Client: The target is an ATP synthase F1 complex delta/epsilon subunit N-terminal domain-containing protein from Candidatus Levybacteria: MNPDLNNQPLILLKIQTKEGVTFDDKVKAFTSFNEKGIFDVLPQHENFISVIKDKIIIHKASGEDQEIKIDNGVLKVYENEAHVFLGLTEPGKF

The starting antibody Fv, numbered sequentially along its heavy (H:) and light (L:) chains, is: VH: EVQLLESGGGLVQPGGSLRLSCAASGFTFEYSVMSWVRQAPGKGLEWVSTIMYDGEEKYDAESVKGRFTISRDNSKNTLYLQMNSLRAEDTAVYYCAKVWGWGGPFGDSSFFDPWGQGTLVTVSS VL: QSALTQPRSVSGSPGQSVTISCTGTRSDVGDDYYVSWYQQHPGKAPKVIIYDDSNRPSGVPDRFSGSKSGNTASLTISGLQAEDEADYYCSALADNEILFGGGTKVTVL

Structure prediction before any mutation:
């Protein structure tokens, strides 16, 4: 038996608002939107920062998707952790 | 479980038309990028067409441009390929596939996961 | 000619390693592109085994590894097993066009 066949790569996703953290879990991937259009963030994604809008579609490790409607926010991807800040004009904890 | 199930293949004469369907389940189809990829008997894989999540942008291989039209109905979780003016060289198994990465921040990354089982189109007199 | 060049076949004995090359021949493909690899058994649909040059999706054994140097990507199968006998395709996105290599048949002796 190959134990690595059941281990899936995951990325931490944390979603923060001014009221607090509303999502904090490891996920298979997530999908969002910026001015260039739709994009996916998968595990081991290169580091970047982007303004995001419209929705975040969370692709859970279970295989289920969760949709979160957003107005706009800032996404920071760094070392396999994705932090989303909603309702802010600047990221609060860089 | 994510599933993609193609249908609509069959035998058609040159110059004829067919419409392929791909029923999707187990993922958020309306926010996915989808493609058709074909494989002629005994040959390699050939990309056919890709459609963005909302159906507004479409990209076609040069060999099918003007003859094939990719489309989607997000309310039915279904991808389509309308094939017109069919030729013998269009004979192939046609796969639908979910695309990851197309149009992302880096723009140059794309892969297909999963693939359907395929549907055979035969264009012959 | 395909814009991605693969050998037509490679072979190895059980337990050996084989490597499949995928070389971009277009000048605009060889700059900053990512390669994915697909395994296809006879009569079956392709299955992704490597994406973004070196990442393995869930369920792919770690004996499959990918790398890229310059405009040449490589898929290595270590510890070759009978079930690895299949066709293997590389793929890349360039200028809103998906390119596939011509495919490589892996034979297990």
């Amino acid at each position: 038996m190959n134990p690595d066949l059941n281990n899936q790569p995951l990325i931490l996703l944390k979603i923060q608002t001014k009221e607090g953290v509303t999502f904090d879990d490891k996920v298979k991937a997530f999908t969002s939107f910026n001015e260039k259009g739709i994009f996916d963030v998968l595990p081991q994604h290169e580091n970047f920062i982007s303004v995001i809008k419209d929705k975040i579609i969370i692709h859970k490790a279970s295989g289920e998707d969760q949709e979160i409607k957003i107005d706009n926010g800032v996404l920071k991807v760094y070392e396999n952790e994705a932090h989303v800040f909603l309702g802010l004009t600047e990221p609060g904890k860089f | 479980e994510v599933q993609l199930l193609e249908s609509g293949g069959g035998l058609v004469q040159p110059g004829g038309s067919l419409r392929l369907s791909c029923a999707a389940s187990g993922f958020t189809f309306e926010y996915s990028v989808m493609s058709w990829v074909r494989q002629a008997p005994g040959k390699g894989l050939e990309w056919v067409s890709t459609i963005m999540y909302d159906g507004e942008e479409k990209y076609d291989a040069e060999s099918v441009k003007g003859r094939f039209t990719i489309s989607r109905d997000n309310s039915k979780n279904t991808l389509y390929l309308q094939m017109n003016s069919l030729r013998a060289e269009d004979t192939a198994v046609y796969y639908c596939a979910k695309v990851w990465g197309w149009g992302g921040p880096f723009g140059d990354s794309s892969f297909f996961d999963p693939w359907g089982q395929g549907t055979l189109v035969t264009v012959s007199s | 000619q395909s814009a991605l060049t693969q050998p037509r076949s490679v072979s190895g004995s059980p337990g050996q390693s084989v490597t499949i090359s995928c070389t971009g021949t277009r000048s605009d493909v060889g700059d900053d592109y990512y390669v994915s690899w697909y395994q296809q058994h006879p009569g079956k649909a392709p299955k992704v085994i490597i994406y973004d040059d070196s990442n393995r999706p869930s369920g792919v054994p770690d004996r499959f590894s990918g790398s890229k140097s310059g405009n040449t990507a490589s898929l290595t199968i270590s510890g070759l097993q009978a079930e690895d006998e299949a066709d293997y395709y590389c793929s890349a996105l360039a200028d809103n066009e998906i390119l596939f290599g011509g495919g490589t048949k892996v034979t297990v002796l």

Consultant: Every structure and outcome here is a computed estimate, and none is a measurement.

Client: Are H:Y53P and L:S58A together enhancing, neutral or detrimental?

Consultant: Detrimental, in the prediction. H:Tyr53 in CDR-H2 lies against the target's Phe33 and Ile38, whereas proline reaches only Ile38. L:Ala58 in CDR-L2 keeps serine's contact with target Gln8 and adds Asp4. Losing aromatic packing is the likelier cost, and the starting design remains the incumbent.

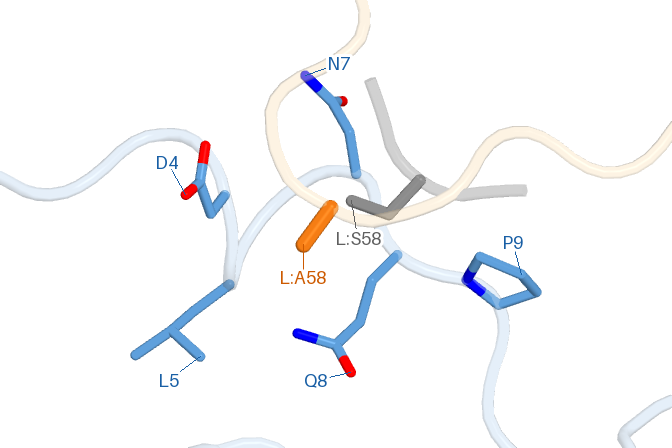
L:S58A near target Asp4, Gln8 and Pro9, with the old side chain gray, the new one orange and target residues blue. Dashes in these pictures mark polar contacts in a single prediction; the text follows the consensus of the predictions, so the two can differ.

Client: I only have budget for improvements. Does H:V33T with H:F106G qualify?

Consultant: It does: predicted binding rises, and both replacements enter the incumbent. In CDR-H1, threonine gives up valine's faint contact with Ile38. In CDR-H3, glycine only grazes His45 and Glu46, where phenylalanine rested, while L:Tyr51 picks up Pro9. These contacts don't readily explain the gain.

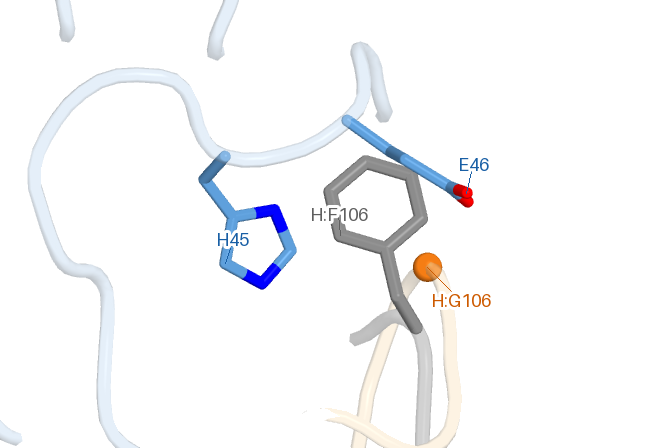
H:F106G beside target His45 and Glu46, with the old binder laid onto the new pose.

Client: True or false: H:Y31Q with L:N55W would cost binding.

Consultant: True, with a large predicted loss and no reliable pose. In the incumbent, H:Tyr31 covers Phe33, Lys55 and Ile57, and L:Asn55 hydrogen-bonds to the Pro43 backbone. Glutamine lacks the ring for that patch, and tryptophan may crowd the loop. Either could be responsible.

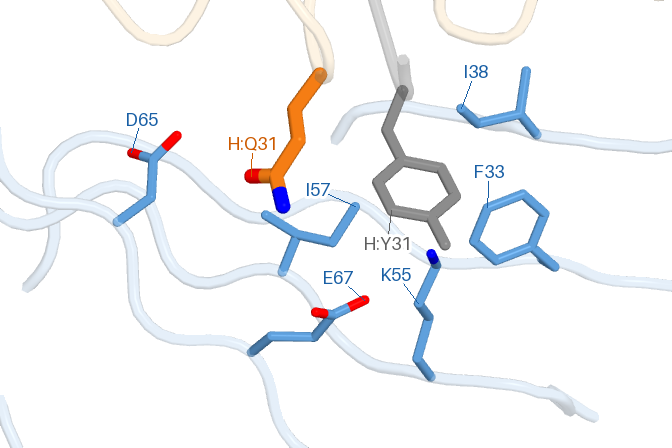
H:Y31Q near target Phe33, Lys55 and Ile57.

Client: Does H:G107S with L:Y34P help or hurt?

Consultant: Neither, by the prediction, so the incumbent stands. Proline in CDR-L1 loses the hydrogen bond and packing that L:Tyr34 makes with Glu46. H:Ser107 brushes that glutamate, where glycine had no lasting contact. The tyrosine's bond may be worth little, or serine may compensate.

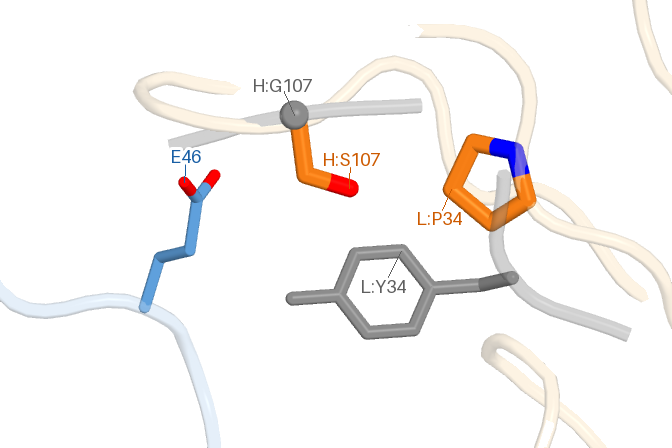
L:Y34P and H:G107S around target Glu46.

Client: How does H:F111V affect the thermodynamic favourability of binding?

Consultant: It is predicted to go up, so valine is carried forward. This CDR-H3 residue now meets Leu42 more lightly than phenylalanine did, while L:Tyr51 trades its Pro9 contact for a hydrogen bond to the Pro43 backbone. The smaller side chain may let its neighbours settle against that loop.

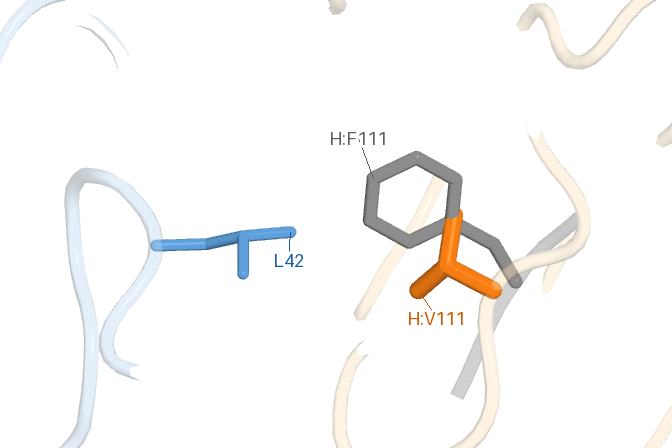
H:F111V beside target Leu42.

Client: How would you classify H:W102D with L:Y34F?

Consultant: Detrimental to computed affinity, so the step is dropped. H:Trp102 has no lasting target contact at this stage, and aspartate only skims Ile38 and Phe39, hydrophobic company that suits a charge poorly. L:Phe34 touches Glu46 but cannot hydrogen-bond to it, and H:Pro105 leaves Phe39 and Phe48. Since proline at L:34 was tolerated, I suspect the aspartate.

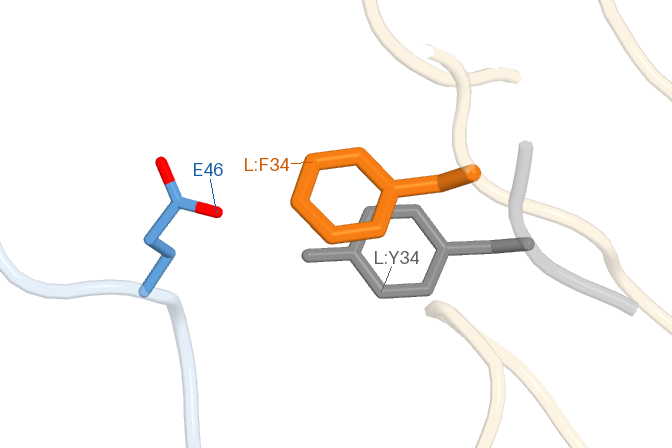
L:Y34F beside target Glu46.

Client: Does H:G103Y with L:E97K earn a place in my budget?

Consultant: Yes, predicted binding improves and both are kept. H:Tyr103 grazes Lys36 and Ile38, which glycine did not, while L:97 in CDR-L3 makes no steady contact before or after. CDR-H3 seems to rearrange: H:Gly101 gains a backbone-to-backbone hydrogen bond with Asp40, and H:Trp102 meets Phe39 and His45 as H:Pro105 leaves Phe39 and Phe48. That may explain the gain, though neither replacement can be singled out.

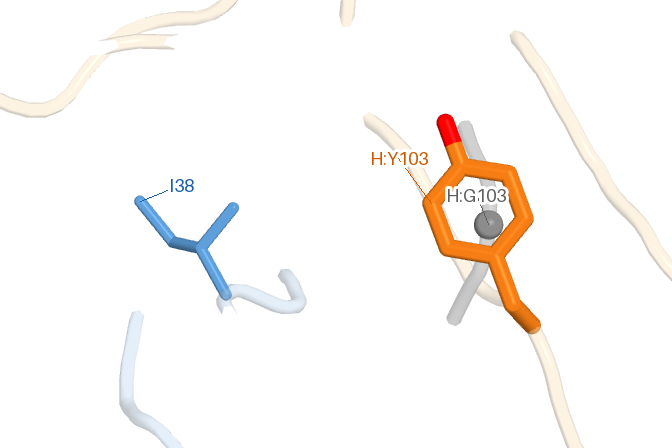
H:G103Y near target Ile38.

Client: True or false: H:T33R with L:Y51T would weaken binding.

Consultant: True, and the predicted drop is large. Threonine at H:33 only brushed Ile38; arginine forms a salt bridge with Asp40, and H:Tyr31 adds Glu67. But shrinking the framework residue L:Tyr51 removes its packing against Leu42 and its bond to the Pro43 backbone, which probably outweighs those gains.

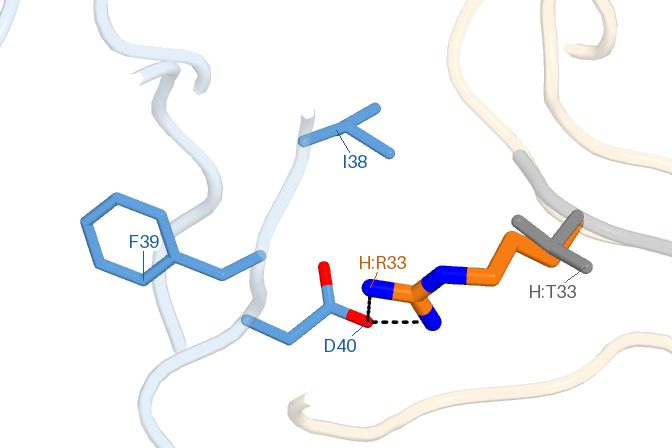
H:T33R near target Ile38, Phe39 and Asp40.

Client: Does L:Y51D alone help or hurt?

Consultant: It hurts predicted binding badly, leaving no trustworthy pose. This step isolates L:Tyr51. Aspartate is probably too short to bond to Pro43, and would put a charge beside hydrophobic Leu42.

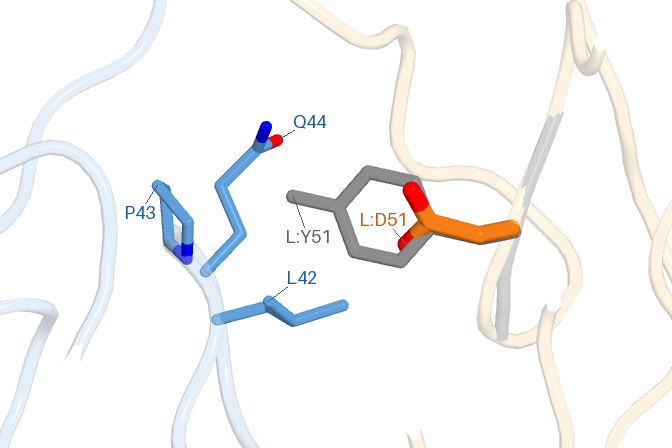
L:Y51D near target Leu42, Pro43 and Gln44, with the variant laid onto the earlier design's pose.

Client: What do H:T28K and H:Y31S do to the favourability of binding?

Consultant: It falls steeply in the prediction. In CDR-H1, H:Lys28 keeps threonine's backbone hydrogen bond to Asp65, loses the side-chain one and gains a salt bridge with Glu67. H:Ser31 merely skims Ile38, Lys55 and Ile57, where tyrosine covered Phe33, Lys55 and Ile57 and hydrogen-bonded to Lys55. Both steps removing this ring fare badly, suggesting that it matters.

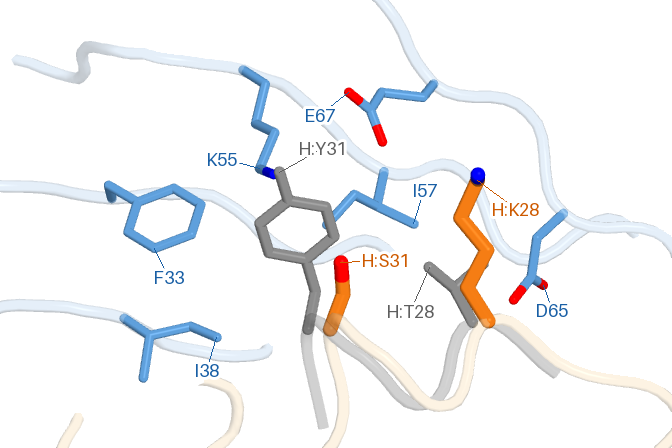
H:Y31S and H:T28K near target Phe33, Lys55, Ile57, Asp65 and Glu67.

Client: Is H:G101N with L:Y34H enhancing, neutral or detrimental?

Consultant: Neutral for modelled affinity, so neither is adopted. H:Asn101 preserves glycine's bonding to Asp40, which uses the binder's backbone. L:His34 touches Glu46 without tyrosine's hydrogen bond, again suggesting that bond is dispensable. H:Glu30 also comes near the like-charged Glu67.

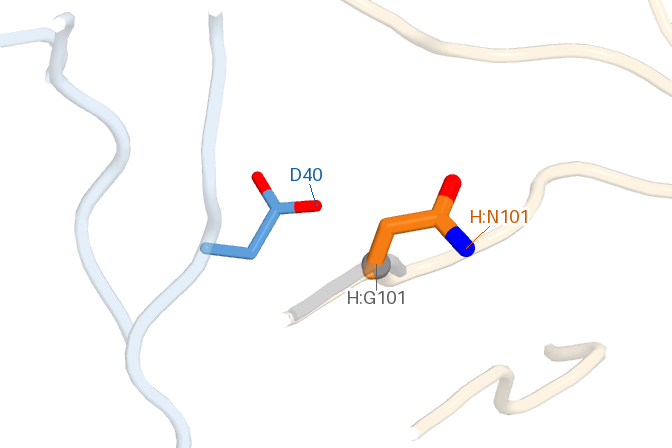
H:G101N beside target Asp40.

Client: Would H:Y103F with L:Y51G qualify for my budget?

Consultant: No, predicted binding falls sharply and the pose becomes uncertain. H:Tyr103, which only brushed Lys36 and Ile38, loses just a hydroxyl. Glycine at L:51 removes the whole side chain engaging Leu42 and Pro43, making it the likelier cause.

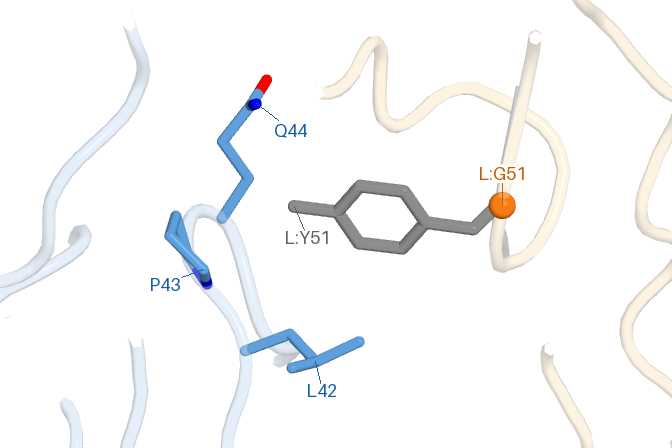
L:Y51G near target Leu42, Pro43 and Gln44, with the variant laid onto the earlier design's pose.

Client: True or false: H:G101L with L:S58L would sacrifice some binding.

Consultant: False; predicted binding increases, and this becomes the incumbent. H:Leu101 retains the backbone bonds to Asp40, and L:Leu58 rests against Pro9 where serine met Gln8. H:Trp102 adds Glu46, and H:Val111 sits more firmly on Leu42. Snugger nonpolar packing is a plausible reason, though either leucine could supply the benefit.

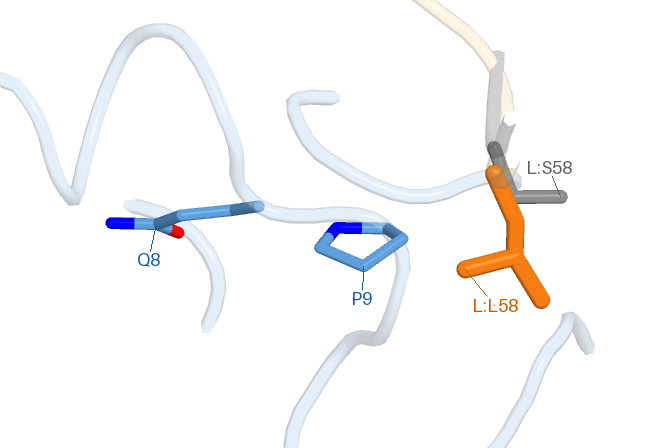
L:S58L near target Gln8 and Pro9.

Client: Does H:W100D with H:V111W help or hurt?

Consultant: It hurts greatly in the prediction, and no dependable pose emerges. H:Trp100 in CDR-H3 spans Ala29, Asp40, Leu42 and His59; aspartate would lose that broad surface and could repel Asp40. Tryptophan at H:111 may crowd Leu42, where valine already outdid phenylalanine.

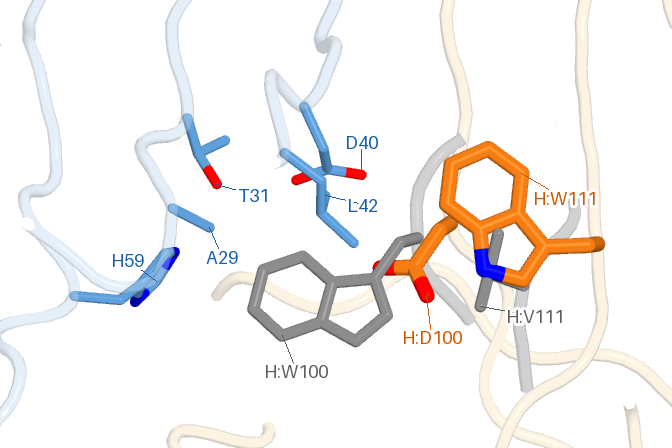
H:W100D and H:V111W near target Ala29, Asp40, Leu42 and His59.

Client: How is the favourability of binding affected by H:W100P with H:L101G?

Consultant: It is predicted to drop a long way, and the pose shifts. H:Pro100 keeps Asp40 and Leu42 but loses Ala29 and His59, while H:Gly101 lacks leucine's backbone-to-backbone bond with Asp40. H:Trp102 leaves Phe39, His45 and Glu46, although H:Pro105 returns to Phe39 and Phe48 and L:Arg56 bonds to Asn7. Glycine served at H:101 earlier, so losing tryptophan probably matters more.

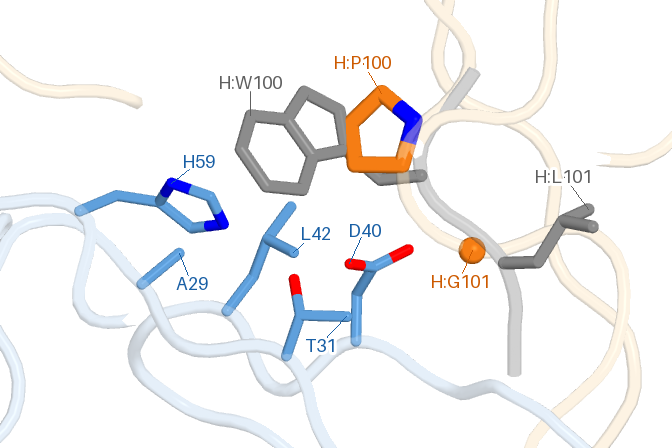
H:W100P and H:L101G near target Ala29, Asp40, Leu42 and His59.

Client: Which design comes out best overall?

Consultant: The incumbent, carrying H:V33T, H:G101L, H:G103Y, H:F106G, H:F111V, L:S58L and L:E97K. It is predicted to bind far better than the start, with a confidently modelled interface: VH: EVQLLESGGGLVQPGGSLRLSCAASGFTFEYSTMSWVRQAPGKGLEWVSTIMYDGEEKYDAESVKGRFTISRDNSKNTLYLQMNSLRAEDTAVYYCAKVWLWYGPGGDSSVFDPWGQGTLVTVSS VL: QSALTQPRSVSGSPGQSVTISCTGTRSDVGDDYYVSWYQQHPGKAPKVIIYDDSNRPLGVPDRFSGSKSGNTASLTISGLQAEDEADYYCSALADNKILFGGGTKVTVL

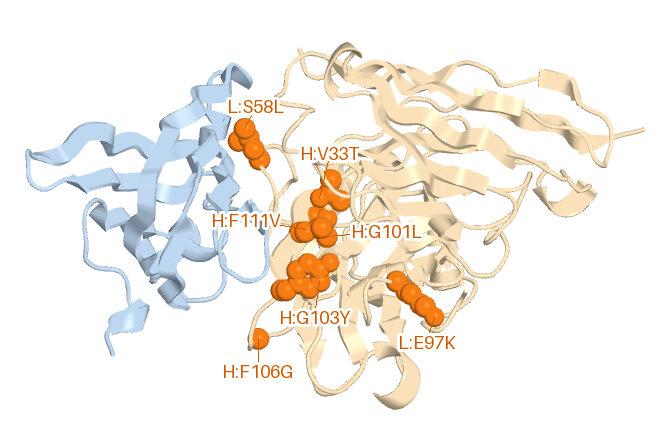
The final complex, with the target pale blue, the binder pale orange and side chains that differ from the start as orange spheres.

Client: What does this target want from a binder?

Consultant: The predictions favor aromatic side chains across its strands and adjoining loop. The clearest case is L:Tyr51, with its ring against Leu42 and a hydrogen bond to the Pro43 backbone. Paired replacements also point to H:Tyr31 over Phe33, Lys55 and Ile57, H:Trp100 between Ala29, Asp40, Leu42 and His59, and H:Tyr53 against Phe33 and Ile38.

Around these, the favored design bonds to Asp40 through the H:101 backbone, lays H:Trp102 against Phe39, His45, Glu46 and Phe48, and places a compact hydrophobic residue at H:111. Polar H:Thr28 and L:Asn55 bond to Asp65 and the Gln44 backbone, while L:34 appears tolerant. The predictions argue against shrinking the main aromatics, putting aspartate beside hydrophobic patches, adding bulk at H:111, or expecting a new salt bridge to make up for a lost ring.